User: The target is a Pyridoxamine 5'-phosphate oxidase N-terminal domain-containing protein from unclassified Chloroflexota, and the binder is a nanobody.
Target sequence: MVQRATALSERARRFLLEPRGAVLGTLNPDRSPHLTVIWYELREDEIVFNTTASRVKARNLSRDPRASILVGDMSIYVRIDGRGREVASGGDALEDIRRLAIRYDGPEAAERQVREVWSKQDRVTYALSIERVYEYGLE
Starting nanobody: QVQLVESGGGLVQAGGSLRLSCAASGFTVEYYLMAWYRQAPGKEREWVAAIFPGGSRTKYADSVKGRFTISRDNAKNTVYLQMNSLKPEDTAVYYCYVLLTGDYWGQGTQVTVSA

This is the structural model for those sequences.
């Protein structure tokens, strides 16, 4: 049974603490959906992710902040609807992607990617507000 | 308060073994990436091993693969580093690390491996 709420349950919080694959949905200029796979982190009561300022998802969010994230699979998932806002750029955003990379791939891979790739990009960090929550399979 | 308290360091002969412990408080070790780093005199701190949240997925630096094992005891809220076949090159201060909303470090424990 899908459970609907305006805040994460404790079970959903524990589910999201693990480094799971996530799909971010944003709105294209013509209102069609744009879907990408992202790394995310639960930071207090927001979902944090990182991208480059030139990517479609970033341009979409700067125009229309409405977004959704789906974490999980057909047996167990959490969907969050909310609004994305830019919360970091420059060095702070670089630290955010470093921490995300540690979370998903570990410290060695993170260090290598920061040095070789991300330090040369215009990284930005977004926070997605948690406005509606749909839970399935968490009991 | 987040606290990481390392123990188990000491002096050991090459080829010997030590087990380091990192007792954690202020968070649940099961839910966060935990790692060990080390710093030898005159060198930069380097990553040694990591254990990922949830399951038992682990990763190791090439220099320690097959000799070191990171593990977690959720009931004791403690992370371990079992170090076997120690070499003089393993001499360093070993630090426990957790990734929460930021980086948190223990005070370190000295491991000295004599020839």
């Amino acid at each position: 049974m899908v459970q609907r709420a305006t805040a994460l349950s404790e079970r959903a919080r524990r589910f999201l603490l693990e480094p799971r694959g996530a799909v971010l949905g944003t709105l294209n200029p013509d209102r069609s959906p744009h879907l990408t796979v992202i790394w995310y982190e639960l930071r207090e009561d927001e979902i944090v992710f990182n991208t480059t300022a030139s990517r479609v998802k970033a341009r979409n969010l700067s125009r229309d902040p409405r977004a959704s994230i789906l974490v999980g699979d057909m047996s167990i998932y959490v969907r969050i609807d909310g609004r994305g806002r830019e919360v970091a750029s420059g060095g702070d955003a670089l630290e955010d992607i470093r921490r995300l990379a540690i979370r998903y791939d570990g410290p060695e891979a993170a260090e290598r990617q920061v040095r070789e790739v991300w330090s040369k990009q215009d990284r930005v960090t977004y926070a997605l507000s948690i406005e509606r929550v749909y839970e399935y399979g968490l009991e | 308060q987040v606290q990481l308290v390392e123990s188990g360091g000491g002096l050991v002969q090459a080829g010997g073994s030590l087990r380091l412990s990192c007792a954690a408080s202020g968070f649940t070790v099961e839910y966060y990436l935990m790692a060990w780093y080390r710093q030898a005199p005159g060198k930069e701190r380097e990553w040694v091993a990591a254990i990922f949240p949830g399951g038992s997925r682990t990763k190791y630096a090439d220099s320690v693969k097959g000799r070191f094992t990171i593990s977690r005891d959720n009931a004791k809220n403690t992370v371990y580093l079992q170090m076997n076949s120690l070499k003089p090159e393993d001499t360093a201060v070993y630090y426990c690390y957790v990734l929460l909303t930021g980086d948190y470090w223990g005070q370190g424990t000295q491991v000295t491996v004599s020839a």
Everything said here about structure or binding is a computed prediction, and none of it has been measured in an assay. Take the mutant Y32W first. What does the swap do?

Reply: Counting straight along the chain, Y32 sits in CDR1 and rests against the target's L17. The mutant is predicted to weaken binding, so the start remains the current lead. The model can't place W32 reliably, so there are no new contacts to read. Perhaps the bulkier ring fits poorly beside L17.

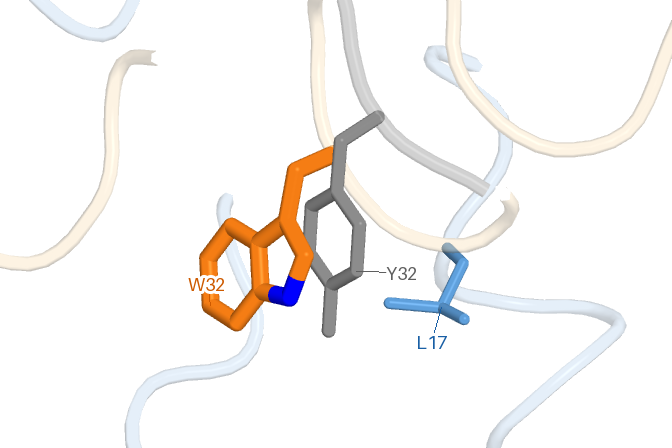
Y32W beside target L17, with the old side chain in gray, the new one in orange and the target in blue. Dashes in these pictures mark polar contacts in a single prediction; the text goes by what most predictions agree on, which may be fewer bonds.

User: Next is D103E, in CDR3. What is D103 doing beforehand?

Reply: It forms a salt bridge with target R98, though it also sits near E95, a like charge. The swap ranks higher and becomes the current lead. E103 shows the same two contacts, so they don't explain the gain. One possibility is that the longer acid reaches R98 more easily.

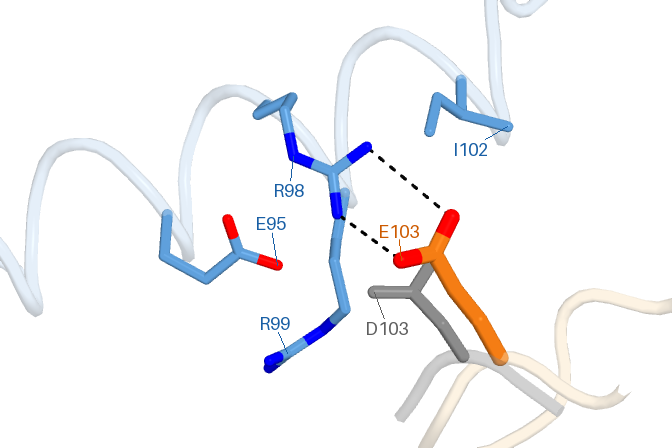
D103E near target E95, R98, R99 and I102.

User: Now three swaps at once on that lead: M34S in CDR1, S56G in CDR2 and G102E in CDR3.

Reply: None of the three old residues holds a steady contact with the target. Together the swaps are predicted to strengthen binding, and all three are carried forward. S34 and G56 still touch nothing steadily, but E102 forms a salt bridge with target R99, and the unchanged T101 now packs against R43. The new charge pair may help, though nothing here separates the three swaps.

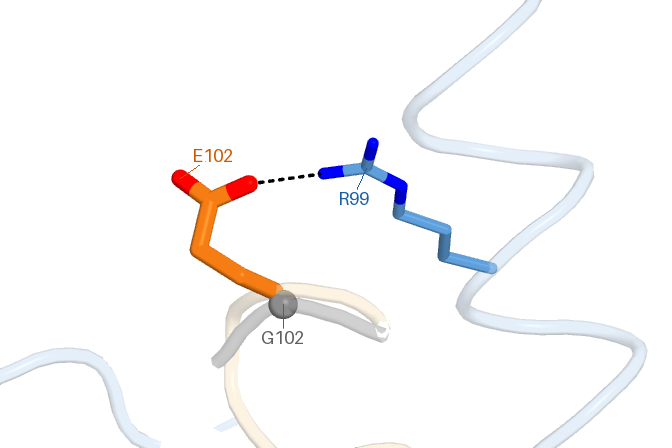
G102E near target R99.

User: What about P53Y with G56S, both in CDR2?

Reply: P53 touches only the target's P19, and G56 touches nothing steadily. The pair ranks higher, so the current lead now has Y53, and S56 is back as in the start. Y53 reaches L17, E18 and P19, while S56 remains without a steady contact. The larger aromatic side chain probably covers more of this patch, but the pair alone can't prove that Y53 deserves the credit.

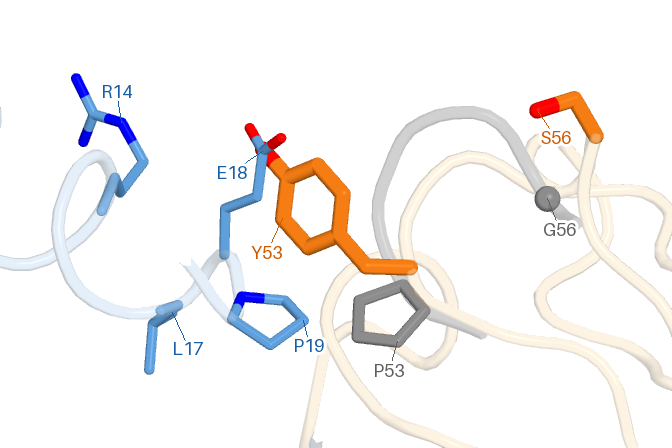
P53Y and G56S near target R14, L17, E18 and P19.

User: Then L33F, R57Q and L99K together?

Reply: All three old residues are busy. L33 in CDR1 packs against target I102 and P107. In CDR2, the R57 side chain hydrogen-bonds to the backbone of Y104 and forms a salt bridge with D105. L99 in CDR3 lies against R99, I102 and R103. The mutant is predicted to weaken binding severely, and the lead stands. No new contacts can be trusted. K99 would bring positive charge toward two target arginines, a plausible problem, but the three effects can't be separated.

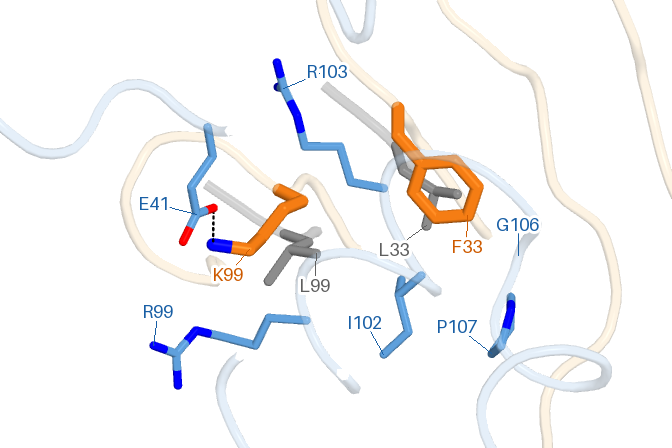
L33F and L99K near target E41, R99, I102, R103, G106 and P107.

User: Try L33W with F52R.

Reply: L33 packs on target I102 and P107, and F52, in CDR2, on D105 and G106. This mutant ranks far lower and is dropped. The whole binder shifts. The W33 side chain hydrogen-bonds to the backbone of Y104 and packs on Y104, D105 and G106, while R52 finds no steady partner. Y53 now meets Y104 and Y97 meets P107, but Y31 loses R14 and L17, and Y32 loses L17. The likely cost is that lost CDR1 packing, whichever swap triggers it.

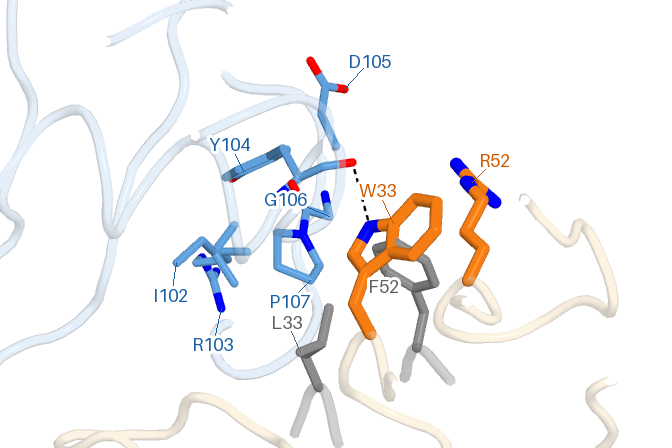
L33W and F52R near target I102, R103, Y104, D105, G106 and P107.

User: And T101M alone, in CDR3?

Reply: In the current lead, T101 hydrogen-bonds to target E41 and packs on R43. The swap is predicted to weaken binding, so T101 stays. M101 keeps the R43 contact, and its own backbone hydrogen-bonds to R99, but the link to E41 is gone. Methionine's side chain has no hydroxyl to replace it, which may be the reason.

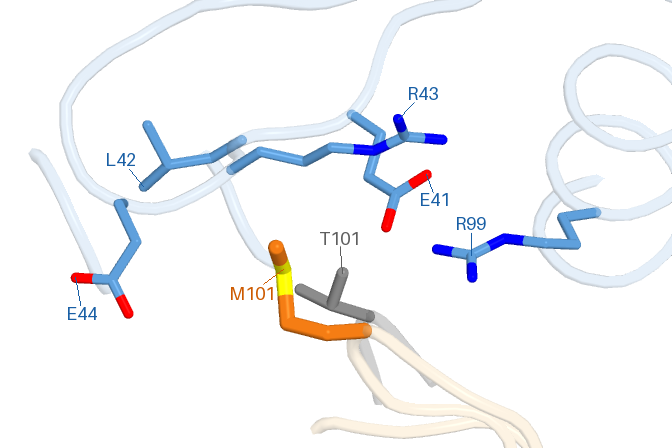
T101M near target E41, L42, R43, E44 and R99.

User: Now F52K with Y53M.

Reply: F52 covers target D105 and G106, while Y53 covers L17, E18 and P19. Binding is predicted to be much weaker with both replaced, and the lead is unchanged. Neither new side chain can be placed with confidence. Two neighboring aromatic rings disappear at once, which could account for the drop without showing which matters more.

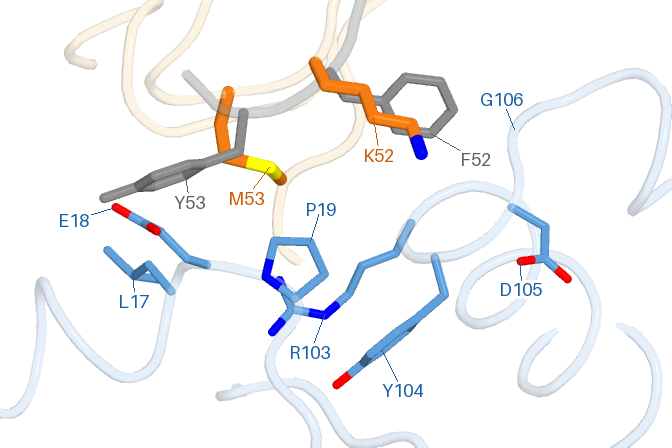
F52K and Y53M near target L17, E18, P19, R103, Y104, D105 and G106.

User: What if only position 53 changes, with Y53P?

Reply: This puts the starting residue back where Y53 touches target L17, E18 and P19. It ranks lower, and Y53 is kept. P53 holds on to P19 only, and L33 also loses its contact with P107. The small ring probably covers too little. Because this swap stands alone, it supports Y53 as a real contributor to the earlier predicted gain.

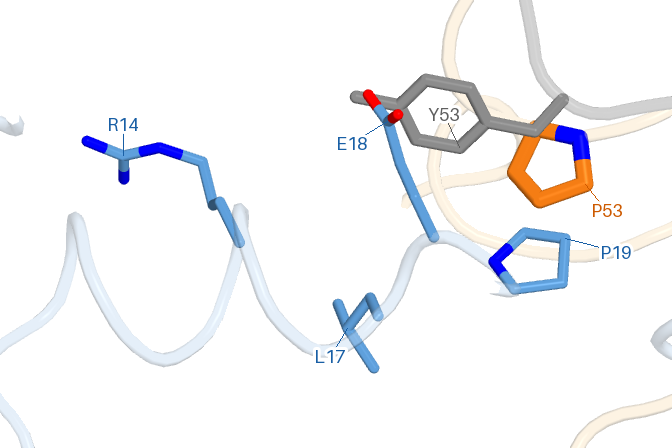
Y53P near target R14, L17, E18 and P19.

User: Next, three CDR3 swaps: L99A, T101E and E103H.

Reply: L99 packs on target R99, I102 and R103. T101 bonds to E41 and packs on R43, and E103 pairs with R98 while sitting near E95. The mutant ranks far lower, leaving the lead in place. Its contacts can't be read. E101 would put a negative charge near E41, which may hurt, but the other two swaps could matter as much.

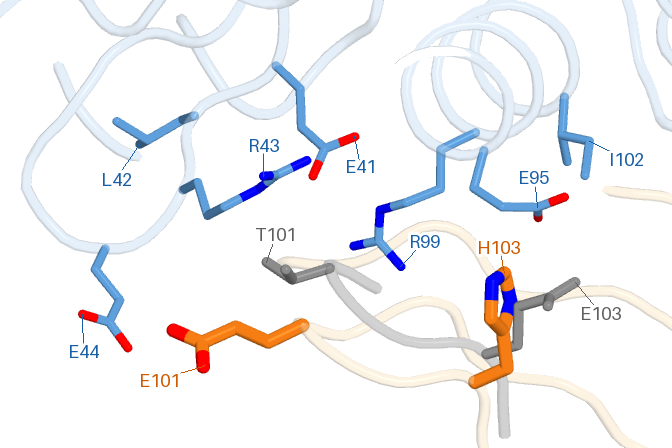
T101E and E103H near target E41, L42, R43, E44, E95, R99 and I102.

User: F52I with Y53W?

Reply: F52 sits on target D105 and G106, and Y53 on L17, E18 and P19. A large loss of binding is predicted, and neither swap is kept. The model settles on no dependable position for I52 or W53. Isoleucine lacks the flat ring of F52, a possible cause, though W53 may share the blame.

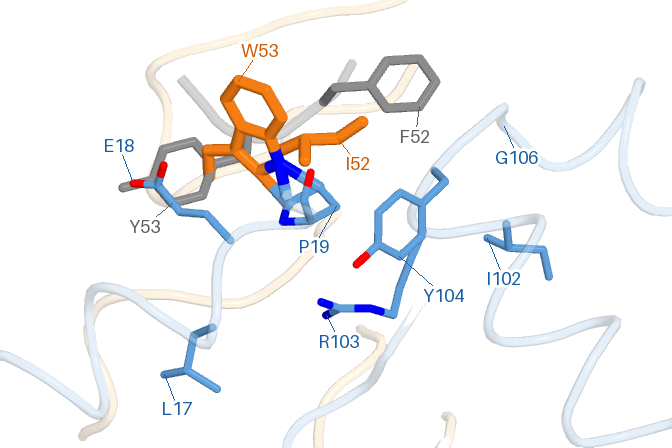
F52I and Y53W near target L17, E18, P19, I102, R103, Y104 and G106.

User: Now Y31M, Y53K and E103Q together.

Reply: Y31, in CDR1, packs on target R14 and L17. Y53 covers L17, E18 and P19, and E103 pairs with R98 near E95. The combination is predicted to weaken binding greatly, so the lead holds. The new contacts are too uncertain to describe. Q103 has no charge to pair with R98, which may contribute, but the swaps are not separated.

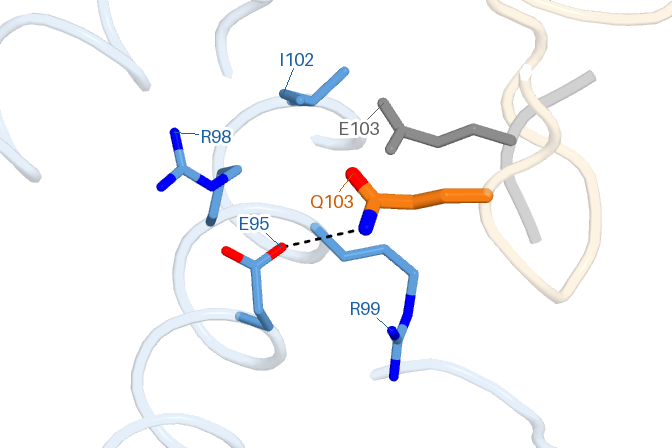
E103Q near target E95, R98, R99 and I102.

User: And Y53H by itself?

Reply: Y53 starts with target L17, E18 and P19. The mutant ranks lower, and tyrosine stays. H53 still packs on E18 and P19 but no longer on L17. Histidine is smaller and more polar, so it probably suits greasy L17 less well.

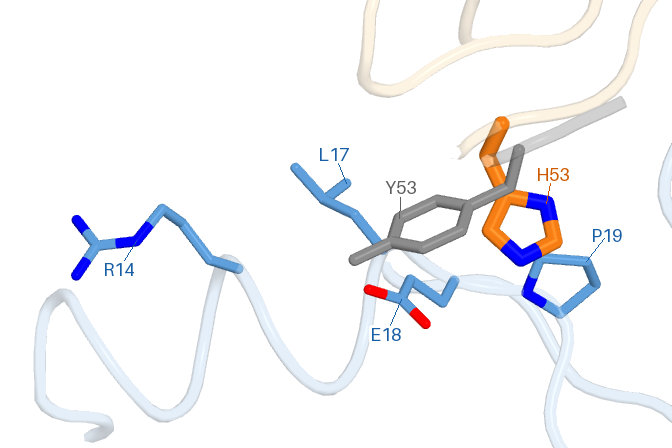
Y53H near target R14, L17, E18 and P19.

User: What about Y31S, Y32I and T101V?

Reply: Y31 packs on target R14 and L17, Y32 on L17, and T101 on R43 with a hydrogen bond to E41. With all three changed, the mutant ranks far lower and is set aside. No reliable new contacts emerge. Losing two aromatic rings near L17 is a likely factor, but V101 also lacks the hydroxyl, so the blame can't be divided.

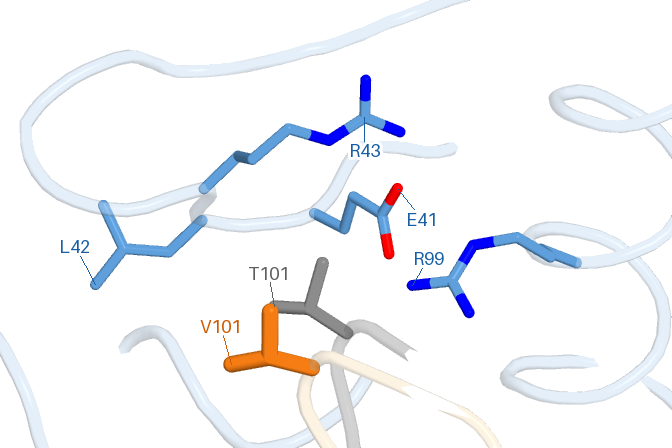
T101V near target E41, L42, R43 and R99.

User: Y97W is a single CDR3 swap. Does Y97 touch much?

Reply: Hardly: it only grazes target I102. Even so, the swap is predicted to weaken binding sharply, and Y97 remains. W97 has no trustworthy placement. So slight a contact doesn't explain so large a drop, and the cause stays open.

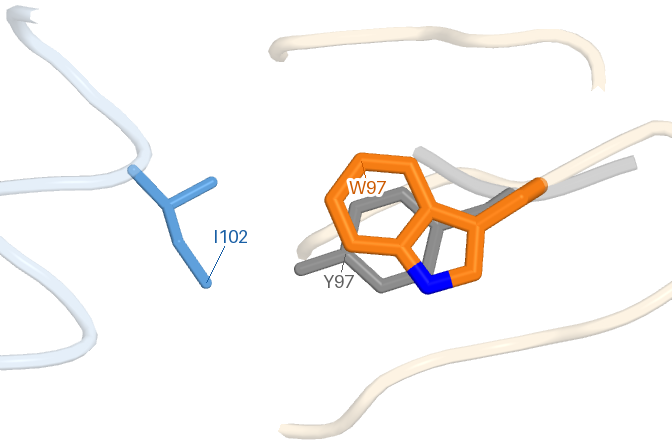
Y97W near target I102.

User: Then F52V, Y53V and R57F, all in CDR2.

Reply: F52 covers target D105 and G106, and Y53 covers L17, E18 and P19. The R57 side chain bonds to the Y104 backbone and pairs with D105. The mutant ranks far lower, so none of this is adopted. Its own contacts can't be modelled confidently. F57 could not form the charge pair with D105, one plausible loss among three.

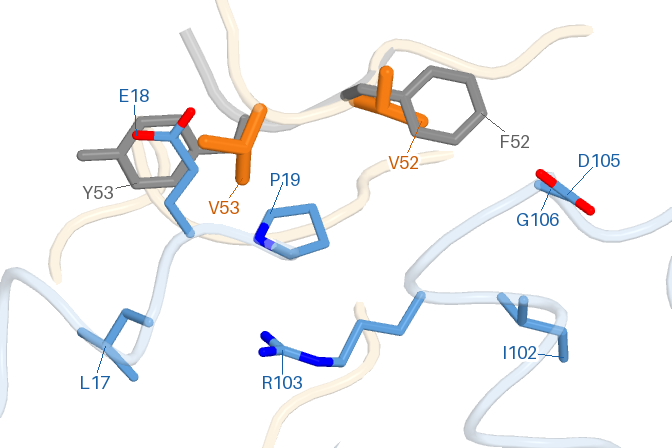
F52V and Y53V, laid onto the earlier design's pose, near target L17, E18, P19, I102, R103, D105 and G106.

User: L100F with T101L?

Reply: L100, in CDR3, lightly brushes target E41, while T101 hydrogen-bonds to E41 and packs on R43. Binding is predicted to fall steeply, and the lead survives. Neither F100 nor L101 makes a steady contact. Leucine can't replace threonine's hydrogen bond, which probably matters, though F100 may add to the damage.

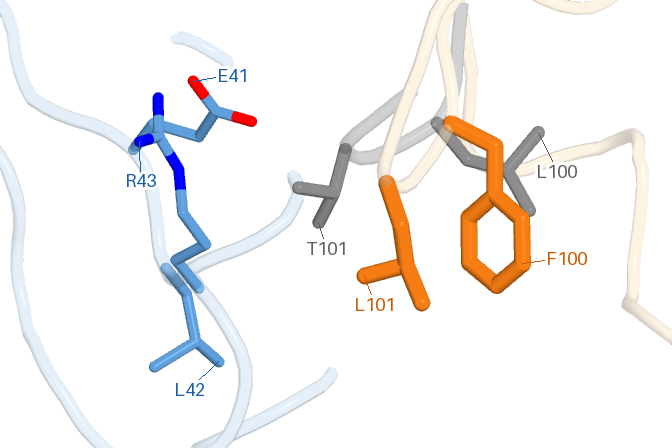
L100F and T101L near target E41, L42 and R43.

User: And Y31R with L100F?

Reply: Y31 packs on target R14 and L17, and L100 brushes E41. This mutant ranks far lower and is not kept. R31 gains a salt bridge with E18, and F100 just grazes R99, but Y53 loses L17 and T101 loses R43. The new charge pair apparently doesn't make up for the lost packing, though the two swaps can't be judged apart.

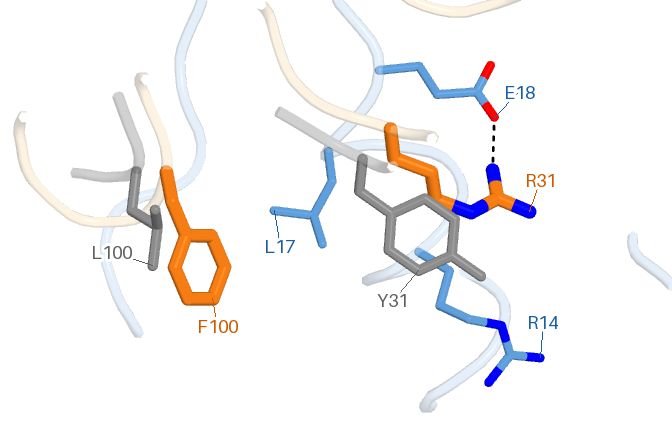
Y31R and L100F near target R14, L17 and E18.

User: Which design is best overall, and how does it differ from the start?

Reply: The best is the lead that has stood since P53Y and G56S. It differs from the start by M34S, P53Y, G102E and D103E, and it is predicted to bind far better, with moderate confidence in the modelled interface.
Final nanobody: QVQLVESGGGLVQAGGSLRLSCAASGFTVEYYLSAWYRQAPGKEREWVAAIFYGGSRTKYADSVKGRFTISRDNAKNTVYLQMNSLKPEDTAVYYCYVLLTEEYWGQGTQVTVSA

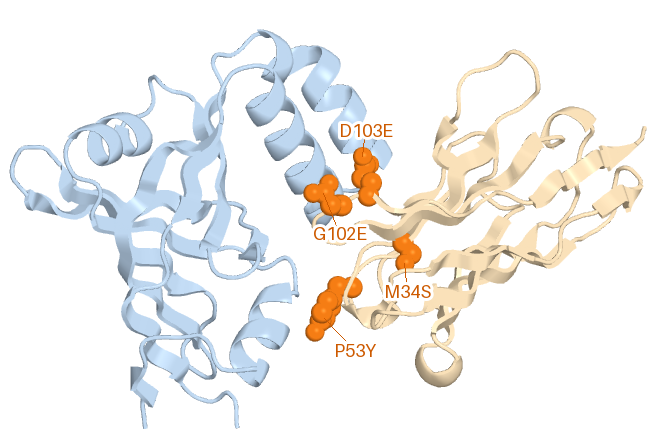
The whole final complex, with the target in pale blue, the binder in pale orange and the side chains that differ from the start as orange spheres.

User: So what does this target want from a binder?

Reply: The predictions favor aromatic side chains around target L17 and P19. Y53 has the clearest support, since proline and histidine each rank lower there on their own. Y32 also outranks tryptophan in a direct swap. Y31 looks useful too, but its replacements were only tried alongside other swaps.

Around the 102–107 stretch of the target, they favor keeping L33 and L99 as greasy packing, F52 as an aromatic on D105 and G106, and R57 as a positive charge for D105. Every mutant that changes one of these ranks far lower, but always in combination, so each residue's share is uncertain. Y37, W47 and K59 also make contacts here, but no swap tests them.

In CDR3, position 101 favors a small side chain that can hydrogen-bond to E41; methionine alone ranks lower. Position 103 favors a negative charge for R98, with glutamate ahead of aspartate. E102 arrives in a winning group, but its salt bridge with R99 is not among the final design's listed contacts, so its value is unsettled. Y97 is best left alone, for reasons the contacts don't show.

What to avoid, on these predictions, is trading the packing residues for charged or smaller ones, or assuming that a new salt bridge will pay for lost packing. Bigger is not automatically better either, as Y32W and Y97W both suggest.